Target, a DUF3077 domain-containing protein from Pseudomonas: MFTVKPDIKIEDALVLASEYLSCAAATAYETADNSTLEFRPLARSVVHQIEAARALVEASVAKLEEKYKAP

Starting antibody Fv: VH: EVQLVESGGGLVQPGGSLRLSCAASEFTDSPHSMSWVRQAPGKGLEWVSVILAIEYINYADSVKGRFTISRDSSKNTLYLQMNSLRAEDTAVYYCARAERFFTLEYWGQGTLVTVSS VL: DIQMTQPPSPLFASVGDRVTITCRASQSISNYLAWYQQKPGKAPKLLIYKASSLQSGVPSRFSGSGSETEFTLTISSLQPDDFATYYCQQLKRPPFTFGQGTKVEIK

Modelled complex:
Amino acid sequence: MFTVKPDIKIEDALVLASEYLSCAAATAYETADNSTLEFRPLARSVVHQIEAARALVEASVAKLEEKYKAP
Amino acid sequence: EVQLVESGGGLVQPGGSLRLSCAASEFTDSPHSMSWVRQAPGKGLEWVSVILAIEYINYADSVKGRFTISRDSSKNTLYLQMNSLRAEDTAVYYCARAERFFTLEYWGQGTLVTVSS
Amino acid sequence: DIQMTQPPSPLFASVGDRVTITCRASQSISNYLAWYQQKPGKAPKLLIYKASSLQSGVPSRFSGSGSETEFTLTISSLQPDDFATYYCQQLKRPPFTFGQGTKVEIK
């Protein structure tokens, strides 16, 4: 069962999330490559959604790092 | 600063086995991934294997089924078990560590593996 | 798997030259690309991450650009310390493949 530590640092949580998303995208990409013509567009939609989520997570990491660089 | 030190390289005959170790100088609770990257003499870098902070593991096709990556967090040590070794596995093996964006920020000095009769 | 292609080595240059090294991905990798420098007998050293972000401690004459499938590492004014081999690596998804490397040699 997956659980998140109550005291996890936000940066650490985002790093872990980016790893999960990268792996999920790789799995979804392989699924799309091995899909029949009928199901391939659906499988590729999953890849796109995962990649969008990863982009948001990585942008969030970047914004946190900007915050610590001071005004 | 994190320092990585590989060990366990040497001369081995084809078909033999060897286990590489990579010791890290500092303990960290922060998530990170560890990788093995090899370089045959006079050749470029070849990605071999990764173990992610989430425990996901992947291998290059050329070593899949023969090599096993693992780590012991309590000892701050990464391992590469290499079985059924072939001449084309001859290389300097680097361990490397990524803390952000999968980029290999820290590298060891490398350990030479020679597979020859 | 995602293939990374760099131009054939070597690339000849003189101190002071502006040097550009290219890297192409077989499919889009967004900005998930790193550049490494390696000198003979030494481990690689990270220069650029996320295609364009300069790693701490790396001289500002190094820069990275590009996205999707075409990427460039630029050395604005080549120094004697910069004669080395440069590798790109895709980091979008495993296997995290490297390019073949581009060796910068003295002209």
């Amino acid at each position: 069962m997956f659980t998140v530590k109550p005291d996890i640092k936000i940066e650490d949580a985002l790093v872990l999330a980016s790893e999960y998303l990268s792996c999920a995208a790789a799995t979804a990409y392989e699924t799309a490559d091995n899909s029949t013509l009928e199901f391939r567009p659906l499988a590729r939609s999953v890849v796109h959604q995962i990649e969008a989520a990863r982009a948001l997570v990585e942008a969030s990491v970047a914004k946190l790092e900007e915050k610590y660089k001071a005004p | 600063e994190v320092q990585l030190v590989e060990s366990g390289g040497g001369l081995v005959q084809p078909g033999g086995s060897l286990r590489l170790s990579c010791a890290a100088s500092e303990f960290t609770d922060s998530p990170h991934s560890m990788s093995w990257v090899r370089q045959a003499p006079g050749k470029g870098l070849e990605w071999v294997s990764v173990i992610l902070a989430i425990e996901y593991i992947n291998y290059a096709d050329s070593v899949k089924g023969r090599f096993t990556i693992s780590r012991d967090s309590s000892k701050n040590t990464l391992y590469l078990q290499m079985n059924s070794l072939r001449a084309e596995d001859t290389a300097v093996y680097y361990c490397a560590r990524a803390e952000r964006f999968f980029t290999l920020e820290y590298w060891g000095q490398g350990t030479l593996v020679t597979v020859s009769s | 798997d995602i293939q990374m292609t760099q131009p054939p080595s070597p690339l000849f240059a003189s101190v002071g030259d502006r040097v550009t090294i290219t890297c192409r991905a077989s499919q889009s990798i967004s900005n998930y690309l790193a550049w490494y420098q390696q000198k003979p007998g030494k481990a690689p050293k990270l220069l650029i991450y996320k295609a364009s972000s300069l790693q701490s401690g790396v001289p500002s004459r190094f820069s990275g650009s590009g996205s999707e499938t075409e990427f460039t590492l630029t050395i604005s004014s080549l120094q004697p310390d910069d004669f080395a081999t440069y590798y790109c690596q895709q980091l979008k998804r495993p296997p995290f493949t490297f390019g073949q490397g581009t060796k910068v040699e003295i002209k």

The site was a helical surface where acidic residues (D12, E19, E51, E58) and R54 lay among nonpolar ones (V15, L16, C23, V61). Binder residues carry a VH or VL prefix, and numbering is sequential along each chain. All structures and binding outcomes were computed, with no measured affinities behind them.

In the starting design, VH P31 rested on target D12, V15 and L16, while the backbone of VH A53 and I54 hydrogen-bonded to target E19. VH F101 covered target E58 and V61, and VL Y32, L91 and K92 gathered around target R54.

## Mutant 1

VH S30Y was predicted to impair binding. The CDR-H1 serine had only grazed the target, whereas tyrosine packed against target I8, D12 and L16. Neighboring VH P31 lost its packing, suggesting that the ring competed for the same patch. The starting design remained the current lead.

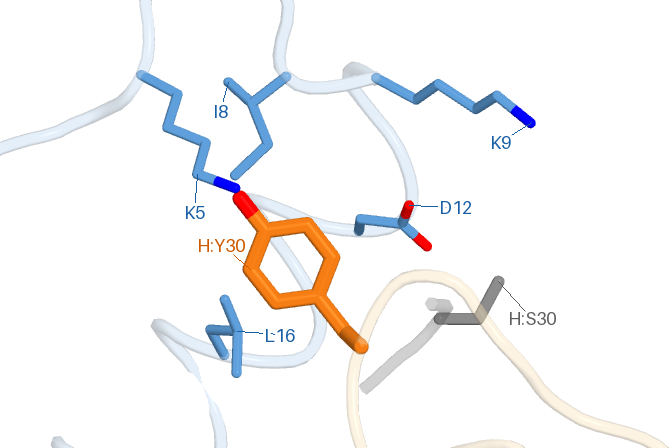
VH S30Y near target I8, D12 and L16, with the old side chain gray, the new one orange and target residues blue. The close-ups each come from a single predicted structure, whose polar contacts are dashed; some don't hold up in repeat predictions, and the text doesn't count them.

## Mutant 2

Predicted affinity decreased with VH S30T + VH I54M + VL Y32N + VL L91A. The pose shifted, and CDR-H2 lost its backbone hydrogen bonds to target E19. VL N32 hydrogen-bonded to target R54, but the tyrosine's packing and the backbone bond from VL position 91 disappeared. No single edit could be blamed.

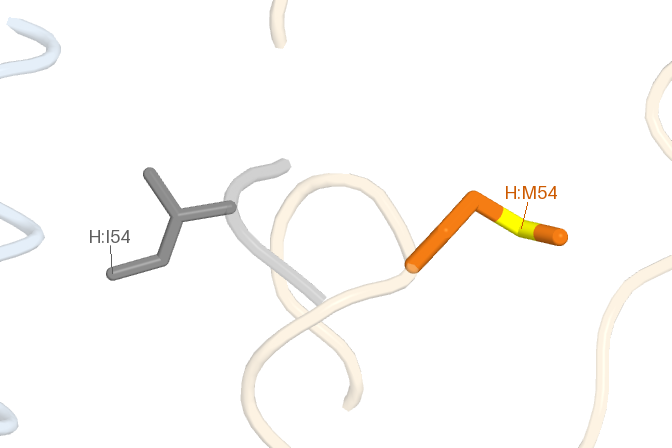
VH I54M, with the old binder superimposed on the new pose and no target residue near enough to draw.

## Mutant 3

VL K50R was computed to be favorable and became the current lead. In CDR-L2, lysine had brushed target A62, and arginine extended this light contact to target E58 and A59. VH F101 gained packing on target A62, while VL K92 lost packing on target E51. These small changes did not clearly explain the gain.

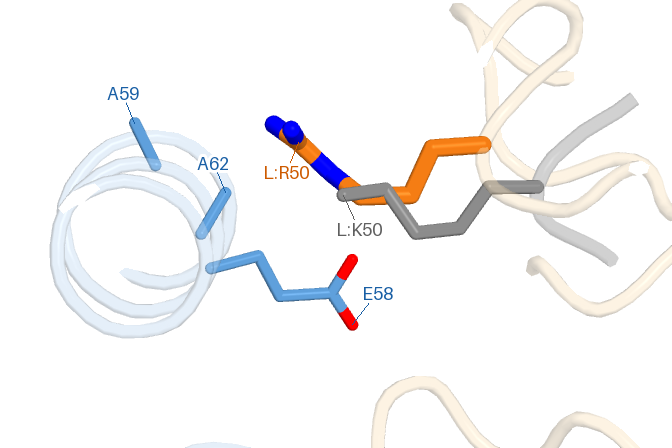
VL K50R beside target E58, A59 and A62.

## Mutant 4

VH S30D + VH A53V + VL Y32F + VL K92Y was predicted to bind more weakly. In a shifted pose, VH V53 lacked alanine's backbone bond to target E19, and VH P31 lost its packing. VL Y92 gave up the salt bridge to target E51 and packed against target R54, which VL F32 no longer covered.

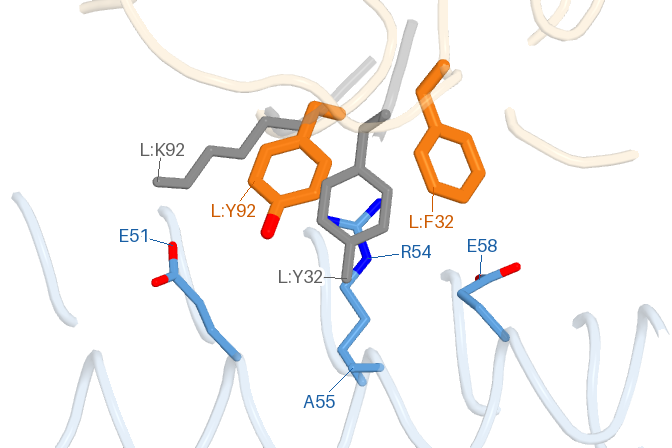
VL K92Y + VL Y32F with target E51, R54 and E58.

## Mutant 5

With VH A53I + VH Y56H + VH F102I + VL Y32D, predicted affinity fell. VH I53 added contact with target L16, but VH I102 lost the phenylalanine's packing on target E19, S22 and R54. VL D32 traded aromatic packing for a salt bridge to target R54, possibly offset by repulsion from nearby target E58.

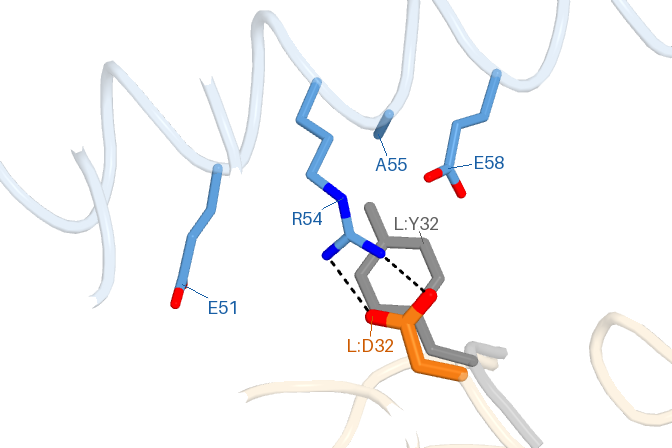
VL Y32D near target R54 and E58.

## Mutant 6

VL Y32E + VL R50E was computed to be unfavorable. Like aspartate, VL E32 paired with target R54 while sitting close to the negative target E58. VL E50 made no steady contact, the pose moved, and the CDR-H2 backbone bonds to target E19 broke. This region seemed poorly suited to added negative charge.

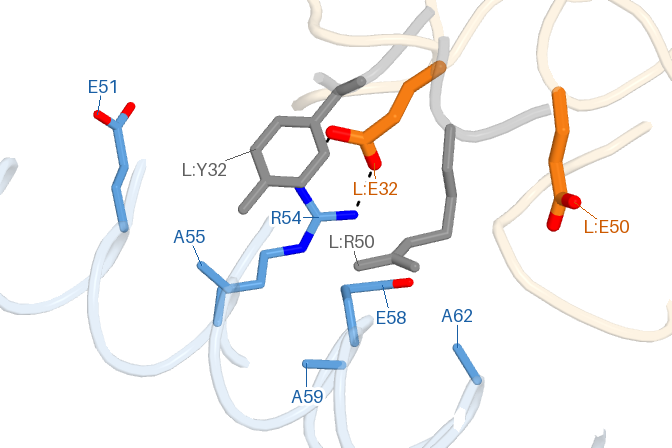
VL Y32E + VL R50E with target R54, E58 and A62.

## Mutant 7

Predicted affinity fell sharply for VH S33P + VH E99D. The original residues had only skimmed target E19 and V15, respectively. The mutant could not be placed reliably on the target, so contacts offered no explanation. Proline restricts the backbone and aspartate shortens the side chain, so either might have disturbed loop shape.

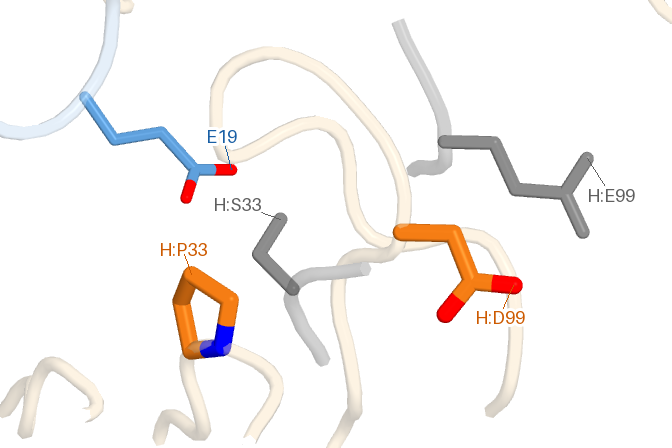
VH S33P + VH E99D with target E19.

## Mutant 8

VH R100K left predicted affinity about unchanged and was not carried forward. Lysine in CDR-H3 preserved arginine's salt bridge to target E65 and its packing on target V61, suggesting that either cation could serve. VL R50 also gained a salt bridge to target E58, without evident benefit.

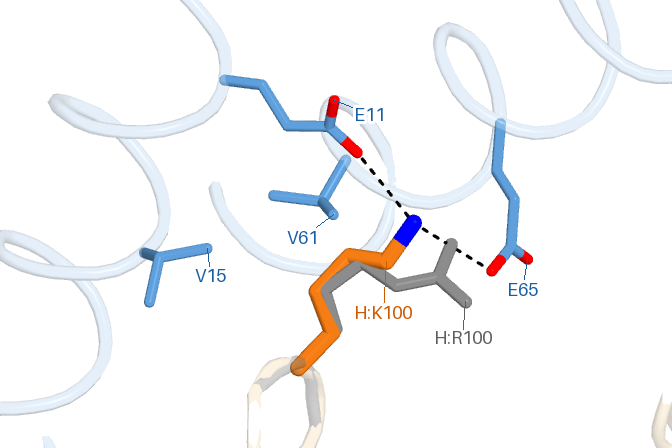
VH R100K among target E11, V15, V61 and E65.

## Mutant 9

VH P31L was predicted to impair binding severely. Proline had contacted target D12, V15 and L16, and leucine kept only the last. The pose shifted, and CDR-H2 lost its backbone bonds to target E19. The compact, rigid proline probably helped seat both loops.

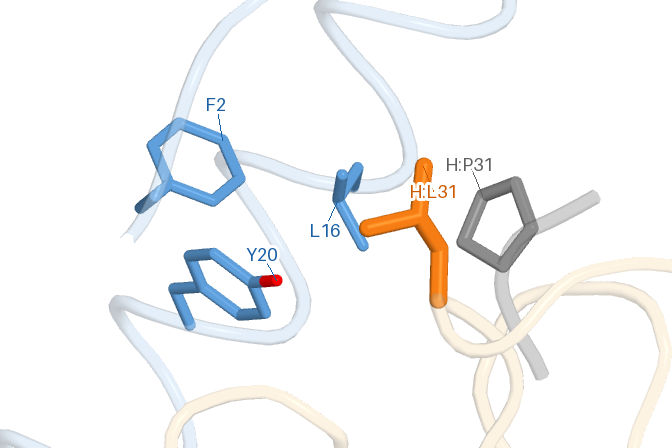
VH P31L with target F2, L16 and Y20, the old binder overlaid on the new pose.

## Mutant 10

VL Y32M caused a large decrease in predicted affinity. Methionine still lay against target R54 but lost the tyrosine's contact with target E58. A broad ring may suit this surface better than a flexible chain, although the modest contact change did not account for so large an effect.

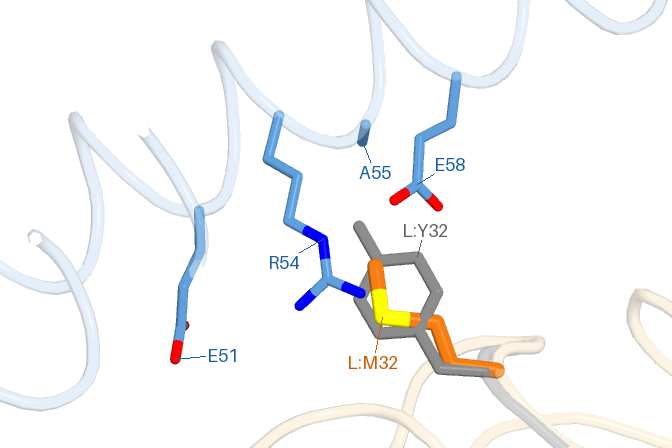
VL Y32M beside target R54 and E58.

## Mutant 11

VH L52F + VH F102H was predicted to bind more tightly, and both edits joined VL K50R in the current lead. VH F52 kept leucine's contact with target E19 and also reached target C23, as VH I54 now did. VH H102 exchanged phenylalanine's packing for a hydrogen bond to target S22, which lost its bond to the VL K92 backbone. Either the fuller cover of the cysteine or the new polar pairing could have helped.

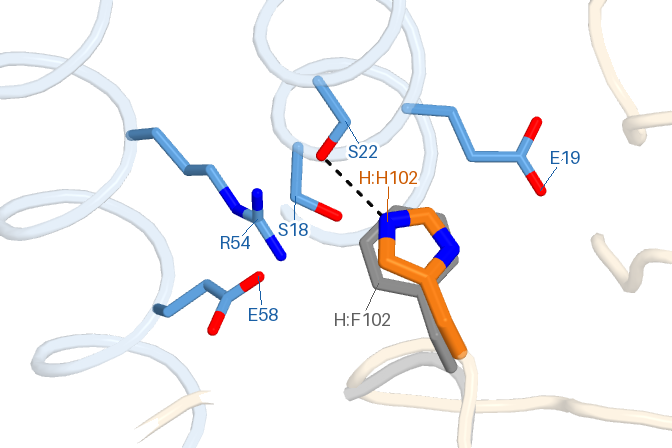
VH F102H near target E19, S22 and R54.

## Mutant 12

For VH F52L + VH Y56F + VL L91I + VL K92H, predicted affinity decreased. VH positions 52 and 54 lost contact with target C23, although VH F56 retained it. VL I91 lacked leucine's backbone bond to target R54. VL H92 replaced the salt bridge to target E51 with a hydrogen bond and packing.

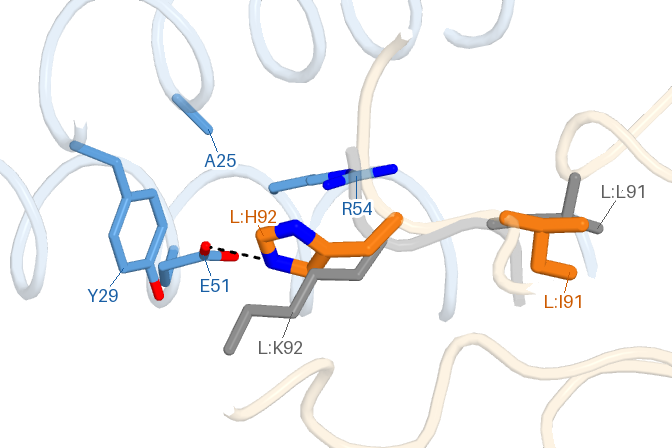
VL K92H + VL L91I with target Y29, E51 and R54.

## Mutant 13

VH S30R + VH R100K + VL K92F + VL P94V was predicted to improve binding and became the current lead. Where serine had scarcely reached the target, VH R30 formed salt bridges with target E11 and D12. VH K100 bridged to target E11 as well as E65. VL F92 packed on target E51 instead of pairing with its charge, and VL position 94 stayed peripheral. Charge matching was a plausible cause, though the edits were not separated here.

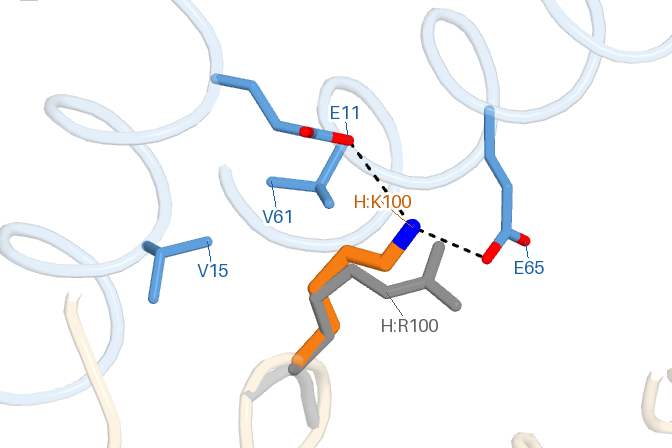
VH R100K with target E11, V61 and E65.

## Mutant 14

The double reversion VH R30S + VH F52L was computed to be unfavorable. Serine gave up the salt bridges to target E11 and D12, and leucine fell short of target C23. This implied that at least one of the two replaced residues contributed to the current lead.

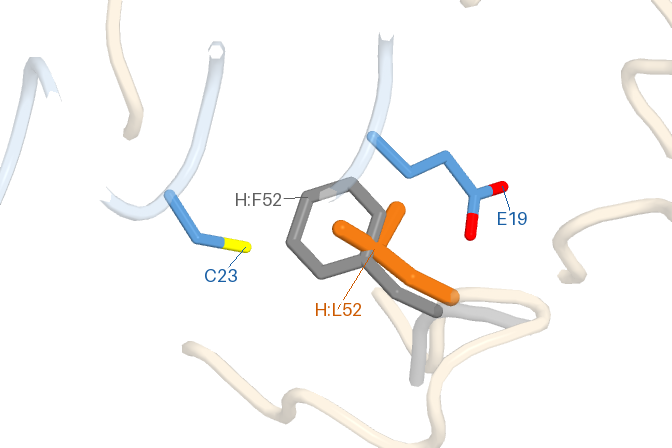
VH F52L beside target E19 and C23.

## Mutant 15

VH R30Y + VL F92V was predicted to bind far more weakly. Tyrosine packed on target D12 in place of arginine's salt bridges, and VH P31 lost packing, as in mutant 1. VL V92 kept the backbone bond to target R54 but no longer covered target E51. Both edits may have contributed.

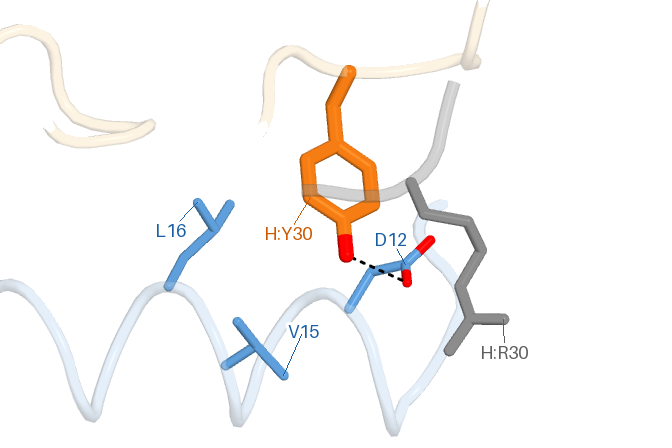
VH R30Y with target D12, V15 and L16, the old binder superimposed on the new pose.

## Final design

Mutant 13 was the best overall: VH: EVQLVESGGGLVQPGGSLRLSCAASEFTDRPHSMSWVRQAPGKGLEWVSVIFAIEYINYADSVKGRFTISRDSSKNTLYLQMNSLRAEDTAVYYCARAEKFHTLEYWGQGTLVTVSS VL: DIQMTQPPSPLFASVGDRVTITCRASQSISNYLAWYQQKPGKAPKLLIYRASSLQSGVPSRFSGSGSETEFTLTISSLQPDDFATYYCQQLFRVPFTFGQGTKVEIK

It carried VH S30R + VH L52F + VH R100K + VH F102H + VL K50R + VL K92F + VL P94V. Its interface was modelled with confidence, and it was predicted to bind far more tightly than the starting design.

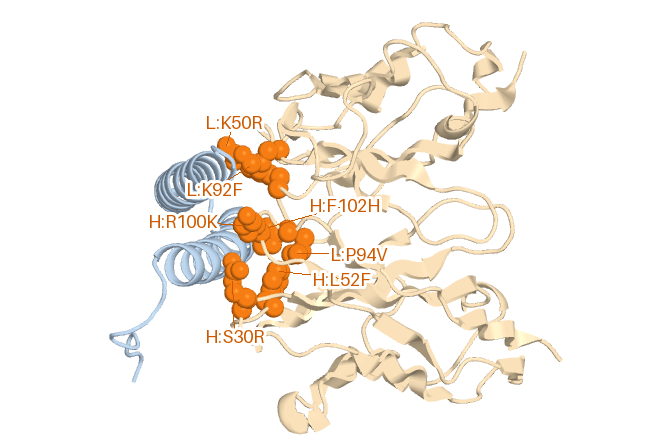
The final complex, with the target pale blue, the binder pale orange and side chains that differ from the start as orange spheres.

The predictions favored positive side chains facing the target's acids: arginine at VH 30 for target E11 and D12, and lysine or arginine at VH 100 for target E65. Arginine was also preferred to lysine at VL 50, the only gain traced to a single edit. Single edits further supported keeping compact VH P31 on target D12 and L16, and aromatic VL Y32 on target R54.

Within combinations, the predictions favored phenylalanine at VH 52 over target C23, hydrogen-bonding histidine at VH 102 beside target S22, and phenylalanine at VL 92 against target E51. Every lead retained VH F101, along with backbone bonds from CDR-H2 to target E19 and from CDR-L3 to target R54. The predictions argued against tyrosine at VH 30, acidic residues near target E58, the VH S33P + VH E99D pair, and edits that pulled CDR-H2 away from target E19.